# Swaps in a minibinder designed against a thermonuclease

The target is a thermonuclease from Roseibium sp. TrichSKD4.

Target sequence: MYEYKAHVTSVYDADTITADIDLGFKAALKGVKLRLYSIDAPEMRGQEKEQGRISRDWLRERILGKDVFVRTYKDQTGKYGRWLAEIYPLDDQRQSYNAMLVAEGLAKPAFYT

Starting binder: QDNAFRLYEENGELIIEPLADEPQSLESYRRAKQSIAEVLRERGIDYDKEALELIMSTAVLKVGDRFGEAAAEEAQRRLDAVMNQ

Predicted structure:
């Protein structure tokens, strides 16, 4: 598990984002898609569409276009590695945005990823 | 040949950008690994194996985004073979 500073370039929904990962020493890994670890956001379509939009917009307001800390995990349960992430405010790593989404009722805990 | 990544400099920063191409051959992934490691070393960046694995794995993610899970699984198998050498 590694921790990186990252710049959030897209929030597709409340559990899927894209970010540029700071590798240190003026090097960056561009355009990395990250799935928020251990949560399940409301769907952006169907009966959950309005709740999905609310959850996405909550996250967007807080991270889109901003720098965050990211703890990455390799998905050991799938046939190929997806990058799962816990995302934190730069100035306060006591609670992840993952956990805040659940505490606000904007996402549910996921038991396997 | 080296279609897994584009490496370039922007405002003095090295940018490593994974490309959304079909799964690459073992040799292509091996060359990409060697090229990235060499550029990092030339710039004085000390990276361990896990950091290089993170970078290389993003190519697999791009394959999955564009060509689906089965293609990503094939790319991952090839990458695993390269990273275990």
């Amino acid at each position: 598990m590694y921790e990186y500073k990252a710049h959030v370039t897209s929030v597709y929904d409340a559990d899927t984002i894209t970010a540029d990962i700071d590798l240190g020493f003026k090097a960056a890994l561009k355009g990395v898609k990250l799935r928020l670890y251990s949560i399940d956001a409301p769907e952006m379509r169907g009966q959950e569409k309005e709740q999905g939009r609310i959850s996405r917009d909550w996250l967007r307001e807080r991270i889109l276009g901003k720098d965050v800390f990211v703890r990455t995990y390799k998905d050991q349960t799938g046939k190929y590695g997806r990058w799962l992430a816990e995302i934190y405010p730069l100035d306060d790593q006591r609670q992840s945005y993952n956990a805040m989404l659940v505490a606000e009722g904007l996402a549910k805990p996921a038991f396997y990823t | 040949q080296d279609n897994a990544f584009r490496l370039y400099e922007e405002n003095g920063e090295l940018i490593i950008e994974p490309l959304a191409d079909e799964p690459q051959s073992l040799e292509s992934y091996r060359r990409a690994k060697q090229s990235i490691a060499e550029v990092l070393r030339e710039r004085g960046i000390d990276y361990d194996k896990e950091a290089l694995e993170l970078i290389m794995s993003t190519a697999v993610l791009k394959v999955g985004d564009r060509f689906g899970e089965a293609a990503a699984e094939e790319a991952q198998r090839r990458l695993d073979a390269v990273m275990n050498q």

All structures and changes in binding described here come from computation, and none has been measured.

## L54F+K62E+E69M

The mutant L54F+K62E+E69M ranks about level with the starting design, which remains the parent. In the binder's second helix, Leu54 rests on target Tyr4 and Trp83, and the larger Phe54 also reaches Leu29, Val32, Leu34 and Thr72. However, Glu62 lacks the hydrogen bond that Lys62 makes to the target's Gly31 backbone, and Met69 only grazes target Tyr80, where Glu69 packed. Gains and losses may cancel.

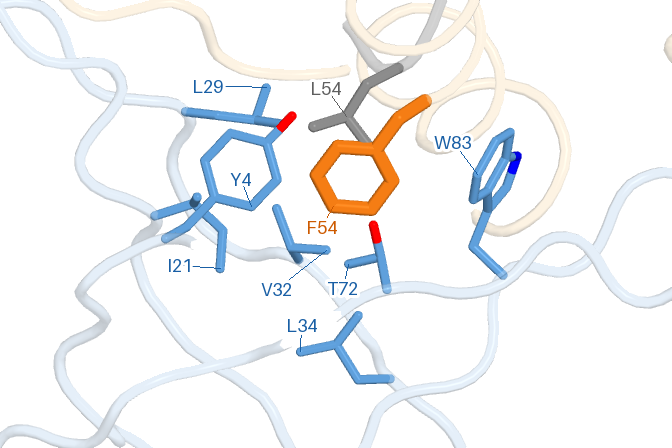
L54F beside target Tyr4, Leu29, Val32 and Trp83, with the old side chain gray, the new one orange and target residues blue. Here and below, any dashes link polar atoms that lie close in one sampled model; a bond that most other predictions lack is treated as absent in the text.

## R43E

Predicted binding is weaker with R43E. Arg43, in the binder's first helix, brushes target Lys26, whereas Glu43 makes no lasting contact. A negative charge might seem suited to a nearby lysine, but no salt bridge forms, and the small contact change does not readily explain the loss.

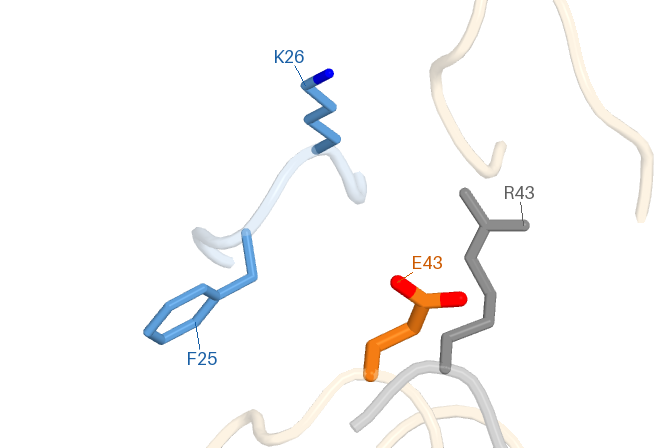
R43E with target Phe25 and Lys26.

## I45G+D48M+Q76D

I45G+D48M+Q76D leaves predicted binding essentially unchanged. In a binder loop, Gly45 gives up most of the packing on target Phe25, and Met48 loses the hydrogen bond to target Tyr2. Asp76, in the third helix, keeps target Tyr80 but not the bond to the Gly81 backbone. Binder Arg43 may compensate by bonding to the target's Phe25 backbone and lying against Lys26.

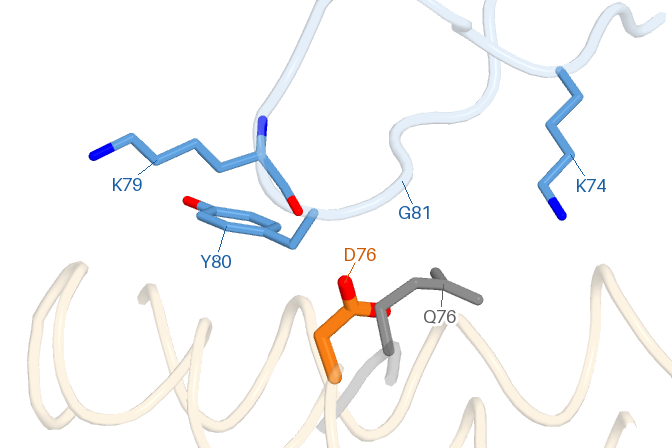
Q76D with target Lys74, Lys79, Tyr80 and Gly81.

## R43A+A51E+I55M

R43A+A51E+I55M ranks far worse, and no reliable complex is modelled. In the parent, Arg43 skims target Lys26, Ala51 sits at the edge of target Tyr2 and Tyr4, and Ile55 lies on target Leu23 and Leu29. A charge at position 51 could be costly beside this nonpolar surface, but the swaps cannot be separated.

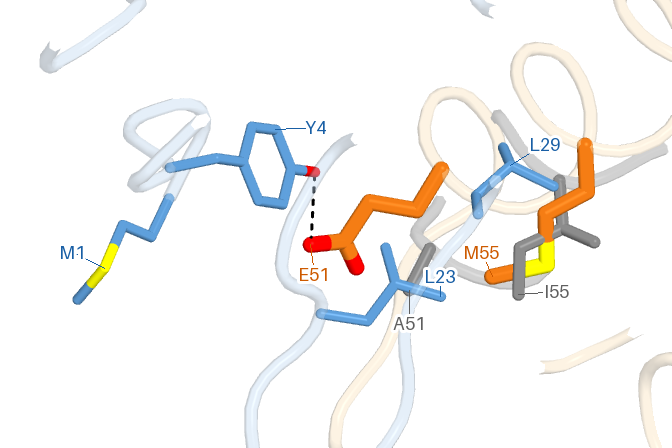
I55M and A51E with target Met1, Tyr4, Leu23 and Leu29.

## Y8H+R43Y+I55L

The predicted effect of Y8H+R43Y+I55L is strongly negative, with the binder's placement left uncertain. Tyr8, in the first strand, and Arg43 only fringe target Lys30 and Lys26, respectively. Leu55 keeps the hydrophobicity of Ile55 but presents a different shape to target Leu23 and Leu29. The cause remains unresolved.

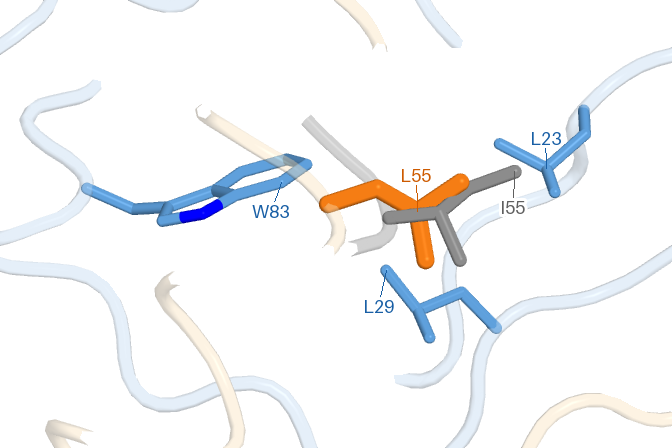
I55L with target Leu23, Leu29 and Trp83.

## G12W

G12W is expected to be a much weaker binder, and yields no trustworthy pose. Binder Gly12 lies near target Lys26, in the loop leading into the strand that pairs with the target. Tryptophan may crowd that junction or disfavor a turn that glycine adopts easily.

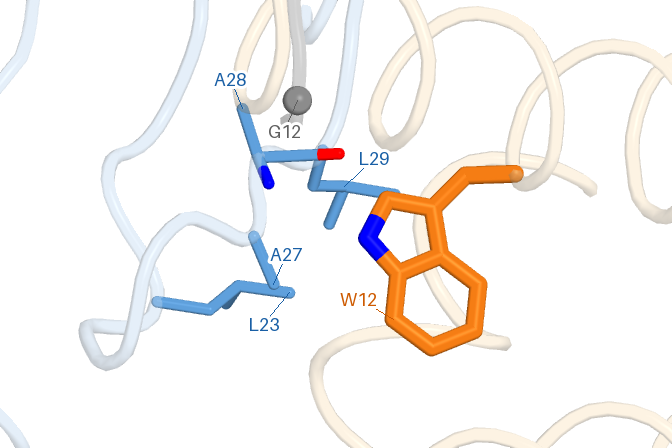
G12W laid onto the parent's pose, with target Leu23, Ala27, Ala28 and Leu29.

## E73M

With E73M, the ranking hardly moves. Glu73, in the third helix, leans on target Lys79 and Tyr80, while Met73 touches them only lightly. Binder Glu69 gains a salt bridge to Lys79, possibly offsetting the loss.

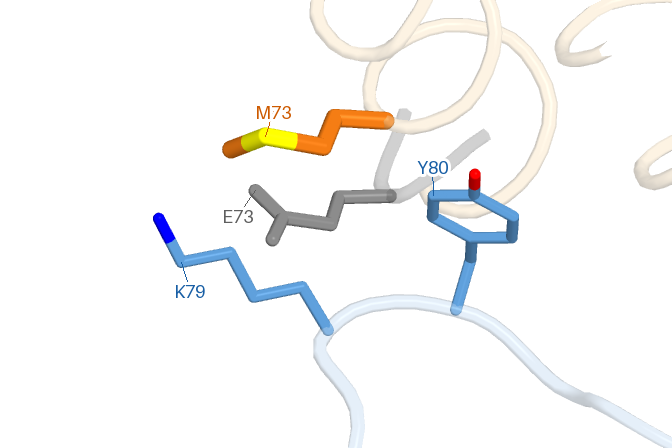
E73M with target Lys79 and Tyr80.

## E13Q+E50D+I55P

E13Q+E50D+I55P is predicted to bind far worse, with no dependable binding mode. The parent's Glu13 contacts target Lys26 and Ala27, and its Glu50 hydrogen-bonds to target Tyr2. Both receive conservative swaps. Pro55 is the likelier culprit, since proline can disrupt the helix facing target Leu23 and Leu29, although it is not tested alone.

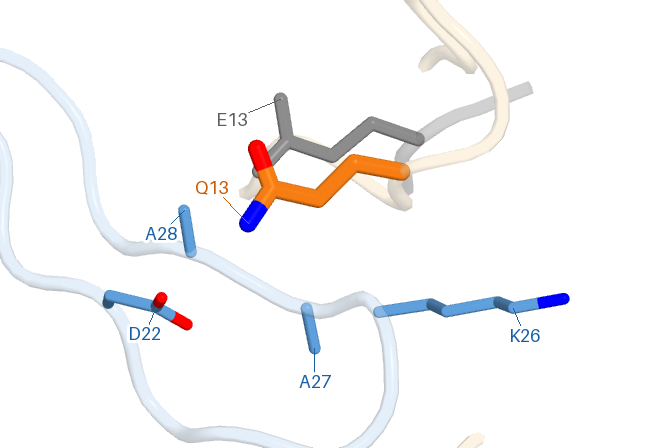
E13Q with target Asp22, Lys26, Ala27 and Ala28.

## L14Y+I55M+E69D

The predicted effect of L14Y+I55M+E69D is neutral. Like Leu14, Tyr14 in the second strand forms backbone hydrogen bonds with target Lys26 and Ala28, which need no particular side chain. Met55 still covers target Leu23 and Leu29, and Asp69 adds a hydrogen bond to target Tyr80. Methionine at 55 is thus tolerated here, which shifts suspicion in R43A+A51E+I55M toward the other swaps.

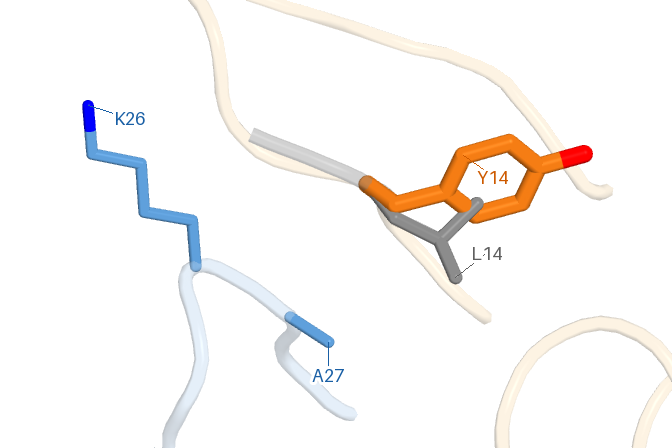
L14Y with target Lys26 and Ala27.

## L61V

L61V is predicted to bind better and becomes the parent. In the second helix, Leu61 lies against target Arg82, whereas Val61 meets target Lys33. The shorter, branched side chain may fit more comfortably between these long residues, though the exchange of contacts does not establish why it helps.

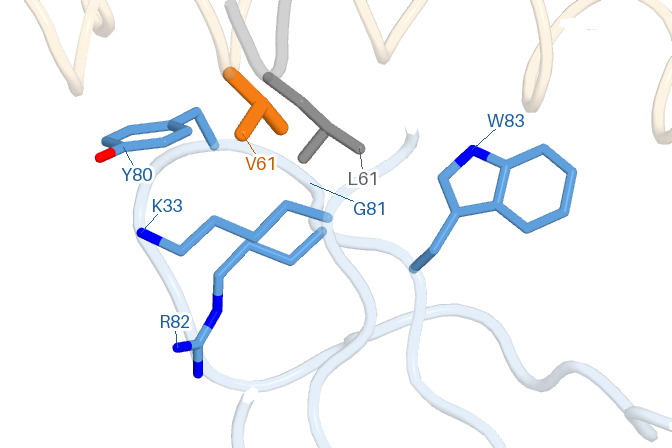
L61V with target Lys33, Tyr80, Gly81, Arg82 and Trp83.

## D48E+I55M+V60Y

Relative to the L61V parent, D48E+I55M+V60Y ranks much worse. Glu48 retains the bond to target Tyr2, and Met55 retains target Leu23 and Leu29. Tyr60, however, loses the contact Val60 has with target Tyr80. Binder Leu54 and Thr58 also lose interactions with target Trp83, and Ala51 leaves target Tyr2. The bulky ring at 60 may unsettle the helix, but its role is not isolated.

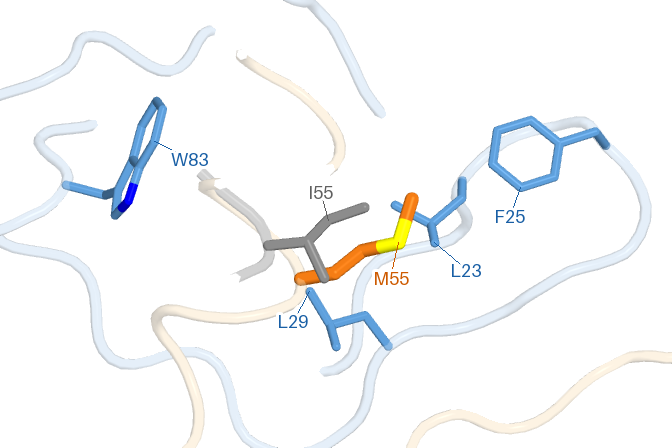
I55M with target Leu23, Phe25, Leu29 and Trp83.

## A51M

A51M is expected to be a stronger binder and is carried forward alongside L61V. Both Ala51 and Met51 contact target Tyr2, but the long, flexible methionine can plausibly cover more of the aromatic ring. Binder Glu69 also gains a salt bridge to target Lys79, so the benefit may not be entirely local.

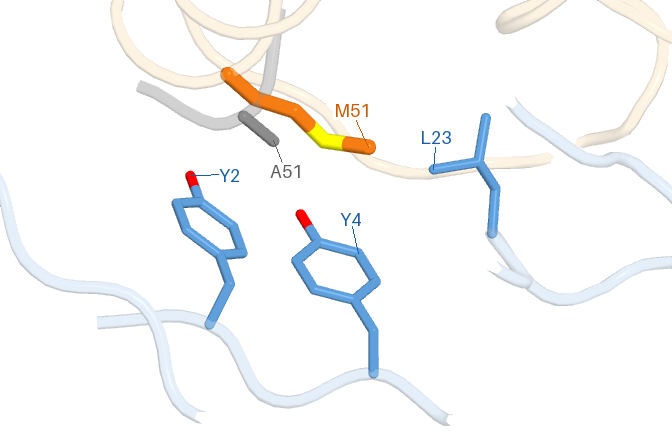
A51M with target Tyr2, Tyr4 and Leu23.

## I45A

I45A makes little difference to predicted binding. Ala45 still touches target Phe25, suggesting that this loop position does not need the bulk of isoleucine. Along the second helix, small shifts give binder Ser57 a hydrogen bond to target Trp83, while Leu54 loses its backbone bond to that residue.

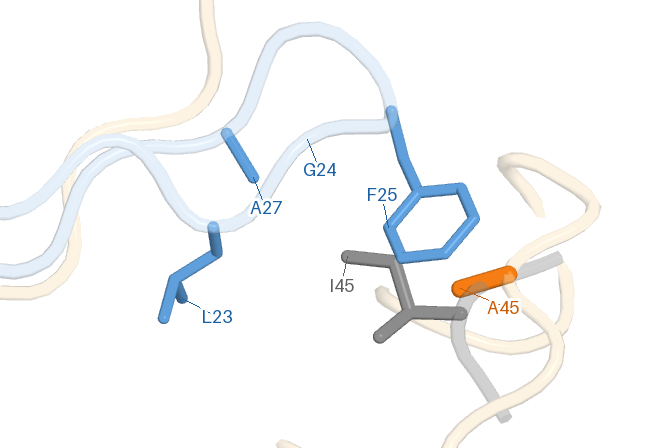
I45A with target Leu23, Gly24, Phe25 and Ala27.

## E13N

The E13N mutant ranks about the same as its parent. Asn13, in the second strand, rests against target Lys26 just as Glu13 does. The negative charge therefore appears dispensable, despite the neighboring lysine.

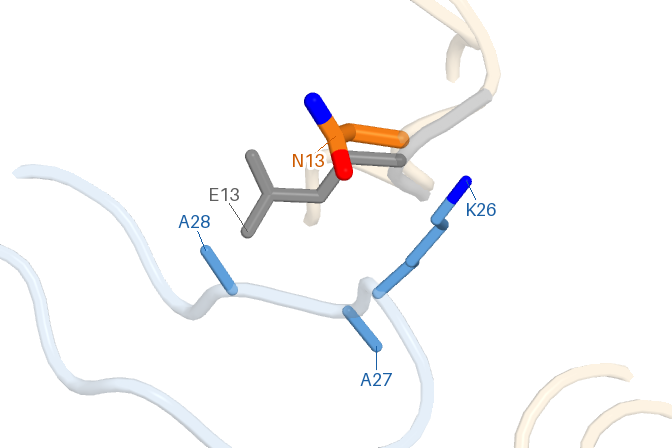
E13N with target Lys26, Ala27 and Ala28.

## K62Q+E73N+L79Q

K62Q+E73N+L79Q is expected to be a weaker binder. Gln62 and Asn73 lose faint contacts with target Gly31 and Lys79, respectively, and binder position 79 has no stable target contact with either side chain. The cost may be indirect, as binder Glu69 loses its salt bridge to target Lys79 and Gln76 no longer rests on target Tyr80.

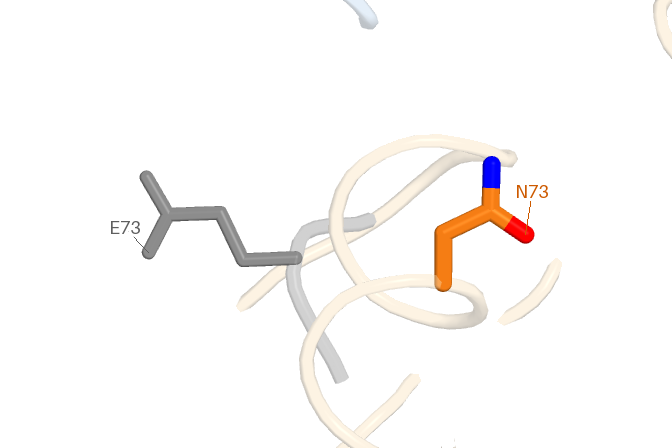
E73N, with the old binder laid onto the new pose and no target residue near enough to draw.

## I16V

The predicted effect of I16V is negative. Val16 preserves the second strand's backbone hydrogen bonds with target Ala28 and Lys30, and still touches target Leu29. With the partners unchanged, the loss may reflect looser hydrophobic packing by a side chain one carbon smaller.

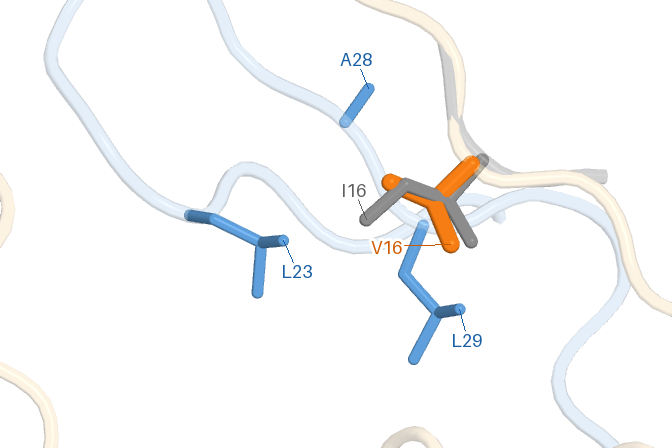
I16V with target Leu23, Ala28 and Leu29.

## L54F+E73R+R78A

Predicted binding is stronger with L54F+E73R+R78A, which becomes the new parent. Leu54 engages target Trp83, whereas Phe54 spreads across Tyr4, Ile21, Leu29, Val32, Thr72 and Trp83, a largely hydrophobic patch well suited to a ring. Arg73 lies against target Tyr80, where Glu73 only grazed Lys79, and position 78 stays out of contact. Binder Met51 gains target Leu23, although Glu69 loses its salt bridge.

Phe54 is a plausible contributor, but it is never tested alone, and L54F+K62E+E69M gave no net gain.

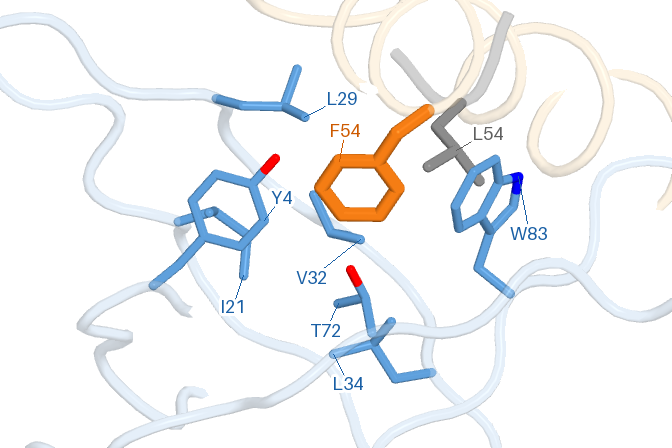
L54F with target Tyr4, Ile21, Leu29, Val32, Leu34, Thr72 and Trp83.

## G12I+E69R+Q76P

G12I+E69R+Q76P ranks far below its parent and gives no convincing complex. In the parent, Glu69 and Gln76 both contact target Tyr80, and Gln76 bonds to the target's Gly81 backbone. Proline cannot supply that bond and may distort the third helix. Replacing Gly12, near target Lys26, is also suspect given the G12W result.

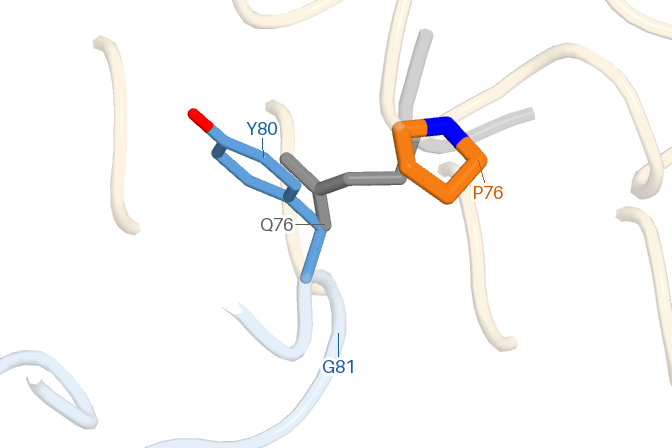
Q76P with target Tyr80 and Gly81.

## Q34R

Predicted binding is about the same with Q34R, and the parent is retained. Neither Gln34 nor Arg34, in the first helix, makes a persistent target contact, consistent with a position outside the interface.

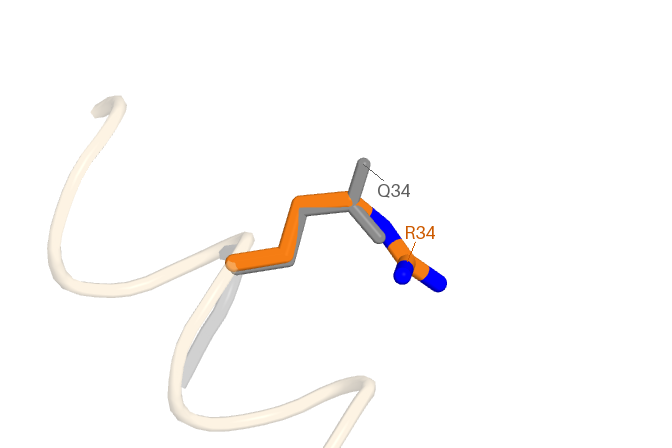
Q34R, with no target residue close enough to be shown.

## Final design and preferences of the target

The best design carries A51M+L54F+L61V+E73R+R78A. It ranks far better than the start, and its interface is modelled with confidence.

Final sequence: QDNAFRLYEENGELIIEPLADEPQSLESYRRAKQSIAEVLRERGIDYDKEMLEFIMSTAVVKVGDRFGEAAAREAQRALDAVMNQ

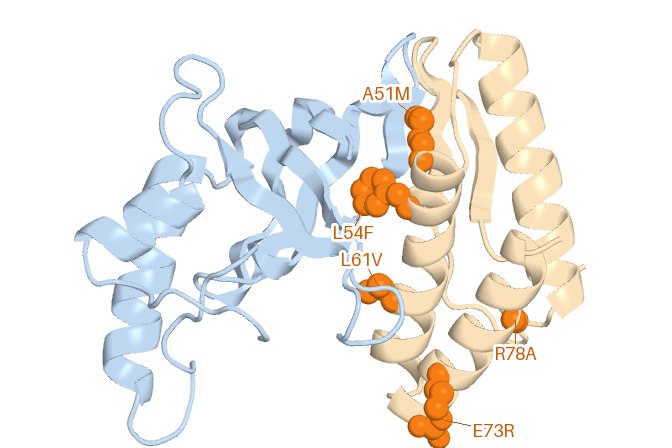
The final complex, with the target pale blue, the binder pale orange and side chains that differ from the start as orange spheres.

The predictions favor a binder that pairs a strand with the target and covers the adjacent hydrophobic surface with a helix. Binder Leu14 and Ile16 supply backbone bonds to target Lys26, Ala28 and Lys30. Position 16 prefers isoleucine to valine, while positions 13 and 14 are more permissive.

On the helix, the favored arrangement places Met51 against target Tyr2 and Leu23, Phe54 in the patch including target Tyr4 and Trp83, Ile55 and Thr58 on target Leu29, and compact valines at 60 and 61. Of the retained swaps, only A51M and L61V show a predicted benefit individually.

Polar binder residues line the rim: Asp48 bonds to target Tyr2, Ser57 to Trp83 and Gln76 to the Gly81 backbone, while Glu53 and Asp65 form salt bridges with target Lys74 and Lys33. Binder Glu69, Ala72, Arg73 and Gln76 gather around target Tyr80.

The predictions argue against a bulky replacement for Gly12 and against glutamate at 43. Helical prolines, glutamate at 51 and tyrosine at 60 also look unfavorable, although that evidence comes only from combined swaps.